# Side-chain substitutions in a minibinder against a PPC domain protein

Target, a PPC domain-containing protein from Bacillota (possibly one domain of it): MKCKKFGGTLVLRVDRGEELIQSIQNACERENVKFGSITGLGAVDHAVVGLYRVAEHRYYSNTFDGEMELTSLVGSVTEMSGRTYLHLHANFATADGQVVGGHLNEAVVSGTGEIFIQIIGGGLGRRADAVTGLNLFDL

Starting minibinder, 66 residues: QKRPYRTLRSRARYAQEEAYDALLAKGEREAAYELQAFFQELFWSAGAKSTEELAERLERLLEELQ

Computed backbone of the complex, before any changes:
């Protein structure tokens, strides 16, 4: 993965065979990003996405294999317990034009990934919430 | 049947889901909730090494629950 900072934006090129979450994590750690918004697009051949059912405190994952267009990636980078914490959702278009998506667990690039991290000053933490079982923005 | 996985992330994710379900099957709902909360914090803040360790710990837990 290659990354370069342009003003307040970190721009990533994620290369074929690389995993998106780990690439974004590595870039945020390298550049000491504490708070930001994330967008992106690209081409992948493996994705794991899921749905969190709040009443069950349970995550339901699905795996999709084959060439897909990453049509949207949105999310945030924050801090939790002194570490970079990522929260990302994505949609993937399949060869027959169906769209699959959810809470992004992993994706492997088959073409390229174009990722933008808009750095926000000040920092934002996360707070574990017992009612939802989620790590909420600490606002 | 075990799910195929290509990466440490999918290994850890599916191991956690299986361990969660095994805890529920034993009537350990509070432990399942605690497992999910613990995993949430670590999984989305972990690097590759920590993700591998998390997967291994979850797989050992799953073996103990069988």
């Amino acid at each position: 993965m290659k990354c370069k900072k342009f003003g307040g934006t970190l721009v990533l090129r994620v290369d074929r065979g690389e995993e998106l979450i780990q690439s974004i994590q590595n870039a945020c750690e390298r550049e000491n990003v504490k708070f930001g918004s994330i967008t992106g697009l690209g081409a992948v051949d493996h994705a794991v996405v899921g749905l969190y059912r709040v009443a069950e405190h349970r995550y339901y994952s699905n795996t999709f294999d084959g060439e897909m267009e990453l049509t949207s990636l949105v999310g945030s980078v924050t801090e939790m317990s002194g570490r970079t914490y990522l929260h990302l959702h994505a949609n993937f278009a399949t060869a027959d034009g169906q769209v699959v998506g959810g809470h992004l667990n992993e994706a492997v690039v088959s073409g390229t990934g174009e990722i933008f991290i808009q750095i926000i000053g000040g920092g934002l933490g996360r707070r574990a919430d017992a009612v939802t079982g989620l790590n909420l923005f600490d606002l | 049947q075990k799910r195929p996985y290509r990466t440490l992330r999918s290994r850890a994710r599916y191991a956690q889901e299986e361990a969660y379900d095994a805890l529920l099957a034993k009537g350990e709902r509070e432990a399942a909730y605690e497992l999910q909360a613990f995993f949430q914090e670590l999984f989305w803040s972990a690097g590759a090494k920590s993700t591998e360790e998390l997967a291994e710990r979850l797989e050992r837990l799953l073996e103990e629950l069988q």

The binder's first helix and preceding loop lay across target strands bearing R58, S61, N105 and E106. Its second helix ran past target E56, Y52, M80 and Y85, and its third reached target Q22. All structures and outcomes came from computational prediction, with nothing measured in a laboratory. Each trial modified the best design so far, called the parent.

## Trial 1: Q36->E

The Q36->E variant's predicted grip on the target was tighter than before. In helix 2, glutamine had rested against target Y52, whereas glutamate lay against target R58. Opposite charges may have helped, although this contact came and went in later models. The substitution was kept.

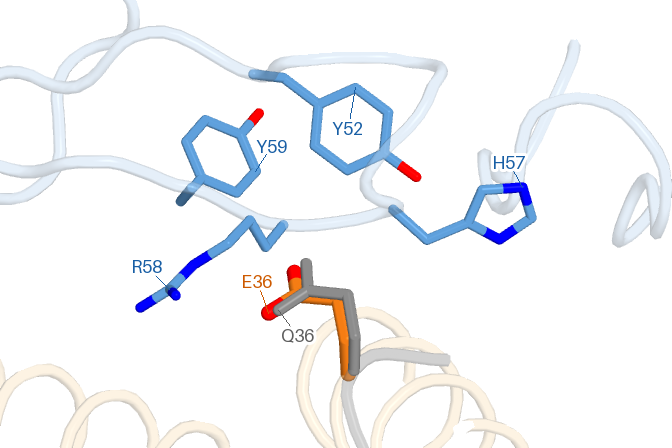
Q36->E, with the old side chain gray, the new one orange, and target Y52, H57, R58 and Y59 blue. The close-ups each come from a single predicted structure, whose polar contacts are dashed; the description keeps to bonds found in a majority of the models.

## Trial 2: T7->N

In the prediction, T7->N performed on par with the parent. Threonine in the leading loop had hydrogen-bonded to target E106, while asparagine only grazed target H46 and E106. New contacts, including a bond from the binder's R9 backbone to target E106, may have compensated. Threonine stayed.

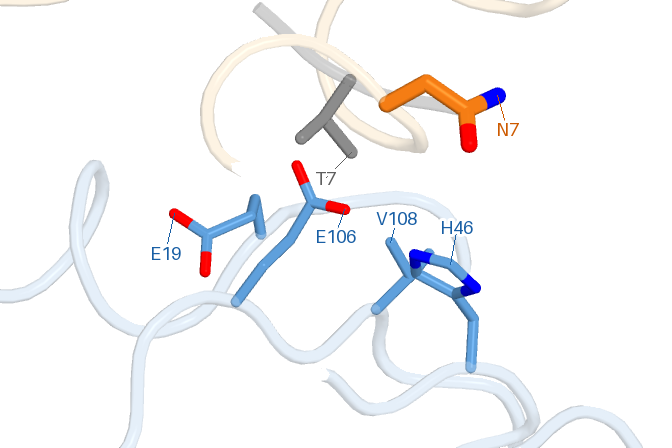
T7->N beside target H46 and E106.

## Trial 3: Y33->R

With Y33->R included, the binder was expected to track the parent closely. The helix 2 tyrosine had bonded to the target's A55 backbone and leaned on E56 and H57. Arginine retained only the H57 contact, suggesting that the others were dispensable here. It was not adopted.

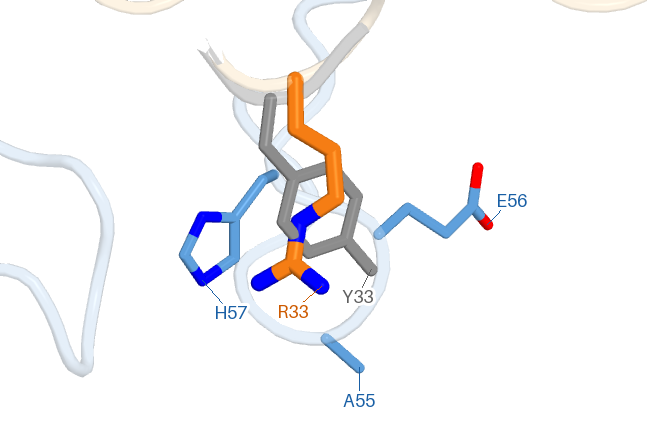
Y33->R beside target A55, E56 and H57.

## Trial 4: E17->K/Y20->E

Relative to the parent, E17->K/Y20->E sharply lowered predicted affinity. In helix 1, E17 had hydrogen-bonded to target S61, while Y20 had bonded to the target's E56 backbone and touched R58. The variant could not be placed reliably, so its contacts were unknown. Lysine near target R58 or glutamate near target E56 might have caused repulsion. Both were discarded.

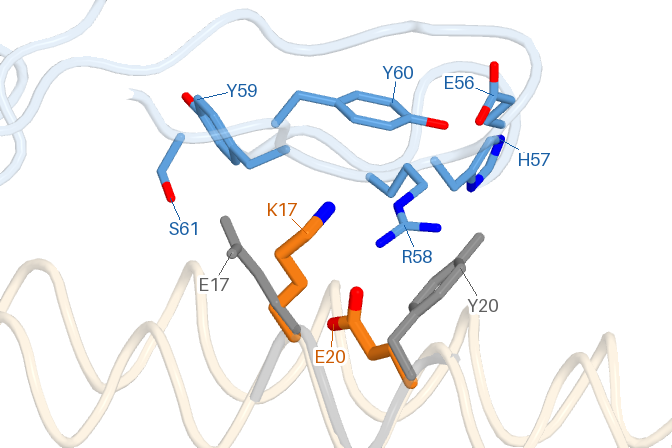
E17->K/Y20->E laid onto the parent's pose, beside target E56, R58 and S61.

## Trial 5: T7->S

The modelled hold of T7->S was neither tighter nor looser than the parent's. Serine preserved the hydrogen bond to target E106 but gave up the packing against it, so threonine's methyl group seemed to contribute little. The parent was unchanged.

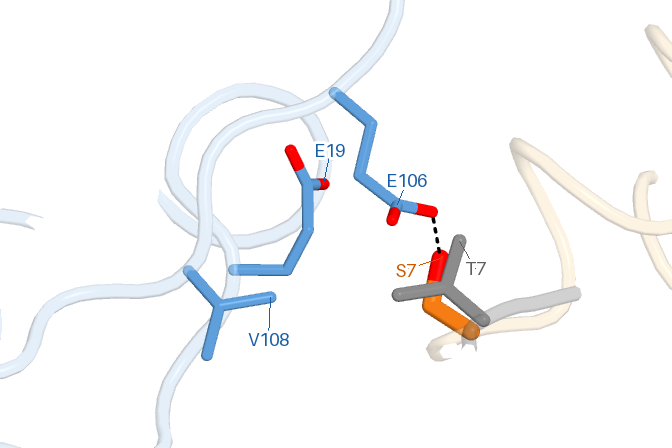
T7->S near target E19, E106 and V108.

## Trial 6: W44->N

Against the target, W44->N was computed to perform better than the parent. The helix 2 tryptophan had covered target Y85, H103, L104 and N105. Asparagine kept the Y85 contact and the backbone-to-backbone bond with target L86, and added a hydrogen bond to Y85. A compact polar group apparently suited this spot better than a bulky ring. N44 was carried forward.

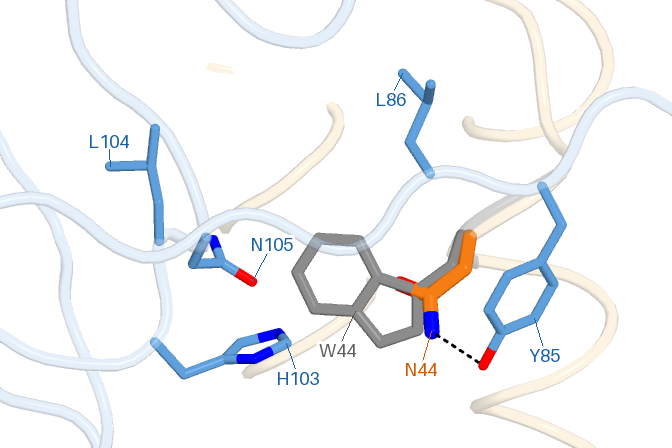
W44->N among target Y85, L86, H103, L104 and N105.

## Trial 7: E17->T/Y20->K/N44->L/G47->T

Carrying E17->T/Y20->K/N44->L/G47->T, the binder was predicted to fall far short of the parent. Binder E17, Y20 and N44 had hydrogen-bonded to target S61, E56 and Y85, respectively, while loop residue G47 had only skimmed the surface. No trustworthy arrangement emerged for the variant. Disturbing several bonds together was a plausible cause, but no single substitution could be blamed. The set was dropped.

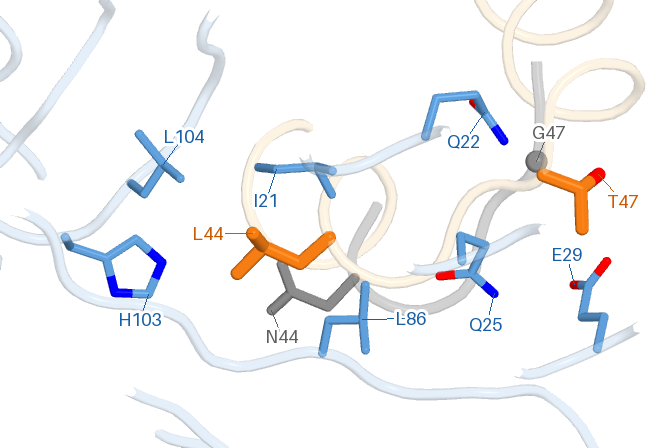
N44->L and G47->T near target Q22, Q25, L86 and H103.

## Trial 8: L24->I/Y33->W/S45->T/G47->N

With the parent as the baseline, L24->I/Y33->W/S45->T/G47->N raised predicted affinity. Binder W33 still lay against target E56 and H57, but bonded to the backbone of E56 instead of A55. Binder T45 lost serine's backbone bond to target R83 and extended its packing from R83 to T84 and Y85. Position 24 made no lasting contact before or after, and position 47 remained marginal. Fuller packing along helix 2 may have helped, though no substitution was isolated. All four were kept.

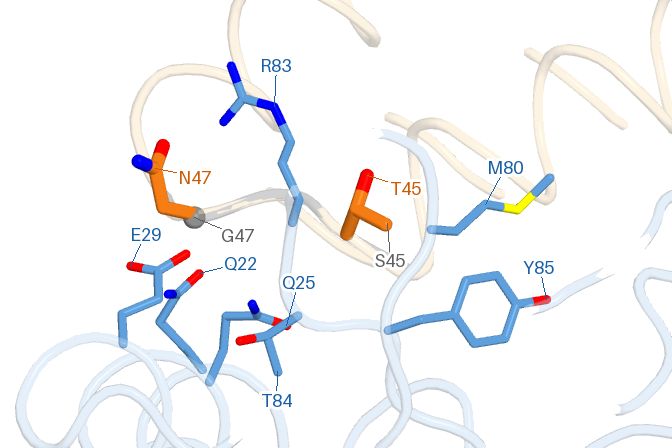
S45->T and G47->N near target Q22, E29, R83, T84 and Y85.

## Trial 9: R13->W/W33->S

The predicted grip of R13->W/W33->S was looser than before. In helix 1, tryptophan kept arginine's packing against target Y59 and N105, but exchanged a hydrogen bond with N105 for one with S61. Binder S33 lost the bond and packing with target E56, retaining only H57. Either change could have been costly, and neither was kept.

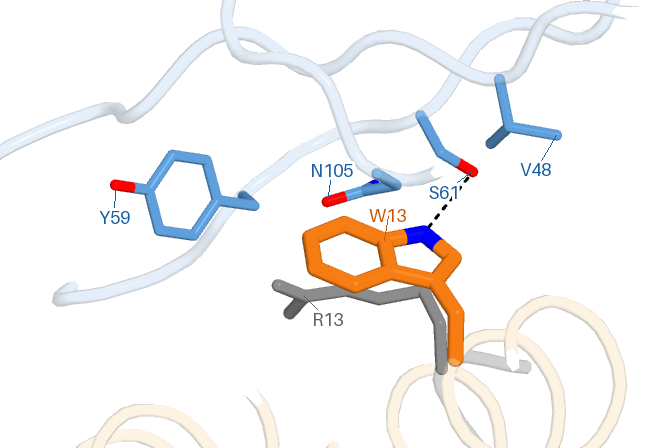
R13->W among target V48, Y59, S61 and N105.

## Trial 10: Y20->V

As modelled, Y20->V did about as well as the parent. Valine still touched target R58 but lost the bond to the target's E56 backbone. That bond therefore seemed optional, which cast suspicion, without proof, on the E17 substitutions in trials 4 and 7. Tyrosine remained.

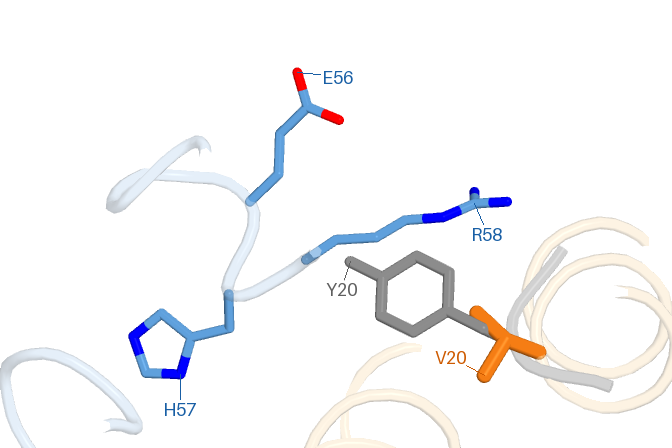
Y20->V beside target E56, H57 and R58.

## Trial 11: E41->M

A binder containing E41->M was expected to stay level with the parent. In helix 2, methionine maintained glutamate's contact with target M80 and lost its hydrogen bond to target S81. The shared packing may have been sufficient. The substitution was set aside.

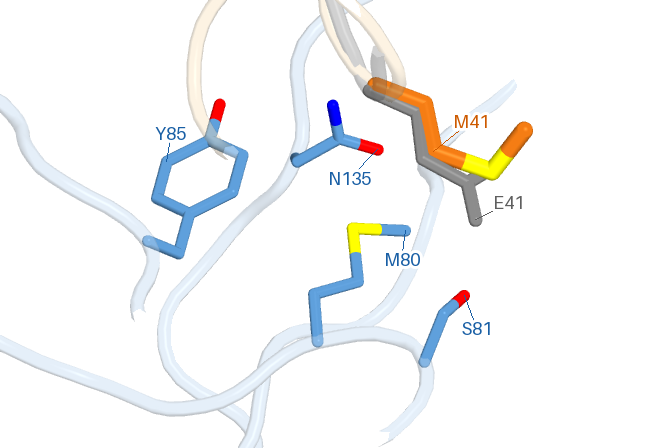
E41->M near target M80, S81, Y85 and N135.

## Trial 12: R13->K/A48->T

Compared with the parent, R13->K/A48->T reduced computed affinity. Lysine still touched target N105, but lost the hydrogen bond to it and the contact with target Y59. In helix 3, threonine kept the backbone bond to target Q22 and added another hydrogen bond there. Together with trial 9, this suggested that arginine's flat, bond-donating tip mattered, although R13 was never changed alone. The pair was rejected.

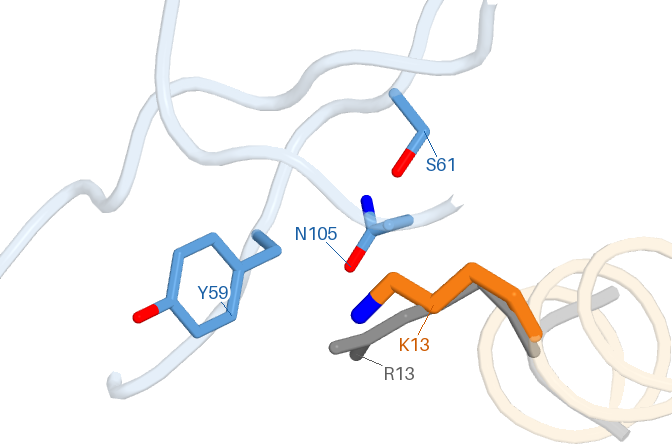
R13->K beside target Y59, S61 and N105.

## Trial 13: T51->A

The T51->A variant's modelled hold was weaker than the parent's. The helix 3 threonine had merely brushed target Q22, and alanine made no persistent contact. So small a change in contacts did not explain the result. T51 was retained.

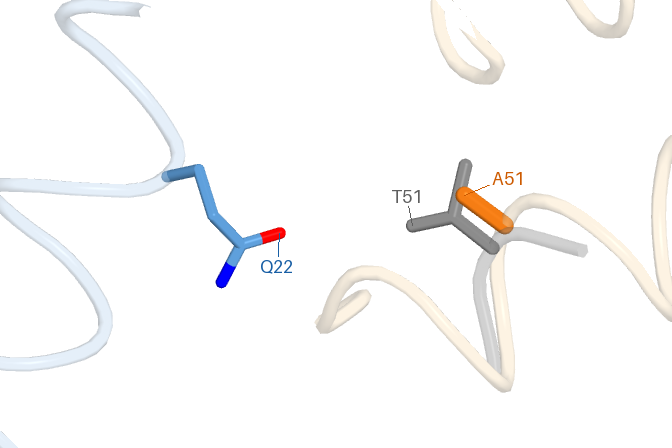
T51->A near target Q22.

## Trial 14: S10->N

Against the target, S10->N was predicted to perform worse than the parent. This helix 1 position kept its backbone bond to target E106, but the side-chain hydrogen bond gave way to simple packing. Binder R3 also lost its bonds to target S61 and T63. Serine's short hydroxyl probably fitted the spacing better than the longer amide, and serine stayed.

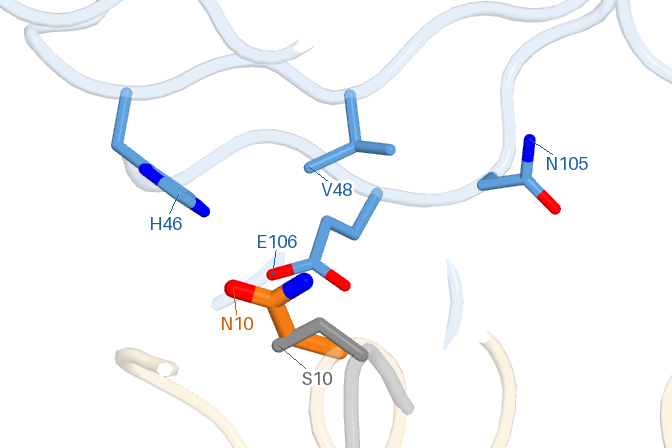
S10->N among target H46, V48, N105 and E106.

## Trial 15: T7->V

With T7->V in place, the binder was expected to trail the parent by a wide margin. Valine, shaped like threonine but lacking its hydroxyl, lost the hydrogen bond to target E106 and scarcely reached it. Binder R3's bonds also disappeared. Since asparagine had been tolerated without the E106 bond in an earlier parent, polarity beside this acidic residue seemed more important than the bond itself. Valine was discarded.

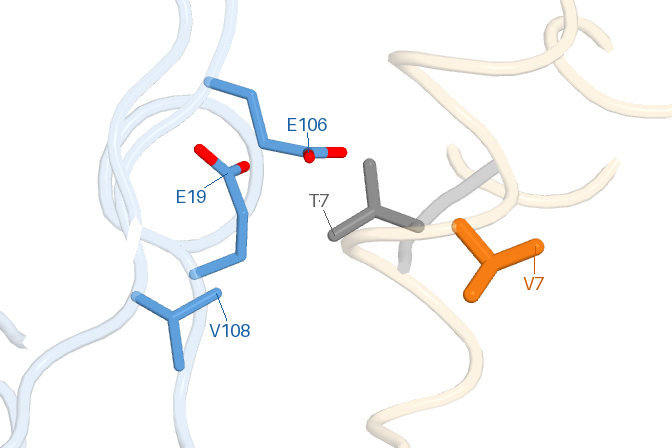
T7->V near target E19, E106 and V108.

## Trial 16: F38->W/Q40->M

F38->W/Q40->M lifted predicted affinity above the parent's. In helix 2, Q40 had hydrogen-bonded to the target's G133 backbone, whereas methionine nestled against target Y52 and L134. Neither residue at binder position 38 made sustained target contact. A flexible nonpolar chain meeting nonpolar neighbours was the likelier explanation, though an indirect effect of W38 remained possible. Both were kept.

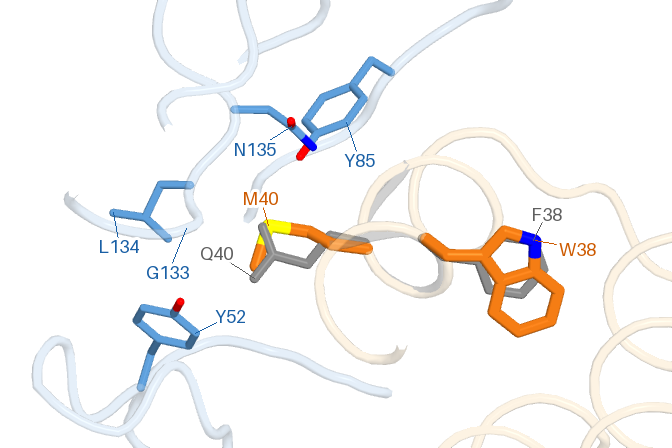
F38->W/Q40->M with target Y52, G133 and L134.

## The final design

The best design combined L24->I/Y33->W/Q36->E/F38->W/Q40->M/W44->N/S45->T/G47->N. Its interface was modelled with confidence, and its predicted binding was far better than the starting design's.

Final sequence: QKRPYRTLRSRARYAQEEAYDALIAKGEREAAWELEAWFMELFNTANAKSTEELAERLERLLEELQ

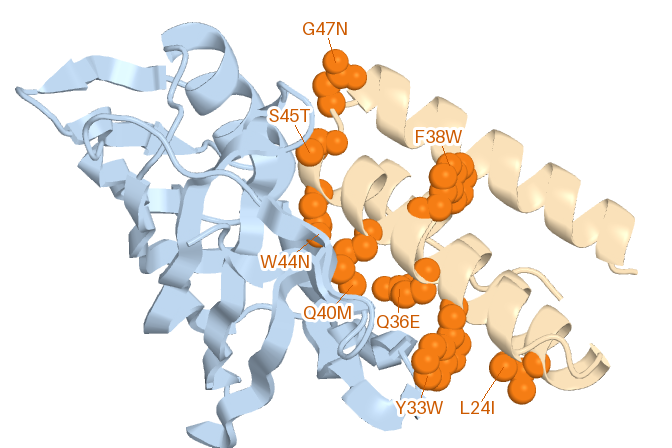
The final complex, with the target pale blue, the binder pale orange and the substituted side chains as orange spheres.

## What this target wants from a binder

Around target E106, the predictions favored small polar binder residues: serine at 10, and threonine, serine or asparagine at 7. They also supported keeping binder R13 against target Y59 and N105, and binder E17 against target S61, although that evidence came from combined substitutions.

Along helix 2, they favored glutamate at 36, near target Y52 and R58, and asparagine at 44, bonded to target Y85. Nonpolar M40, aromatic W33 and branched T45 belonged to favorable combinations. Binder positions 20, 33 and 41 each tolerated losing a hydrogen bond.

The predictions argued against valine at 7, asparagine at 10, alanine at 51, and replacing E17 and Y20 together.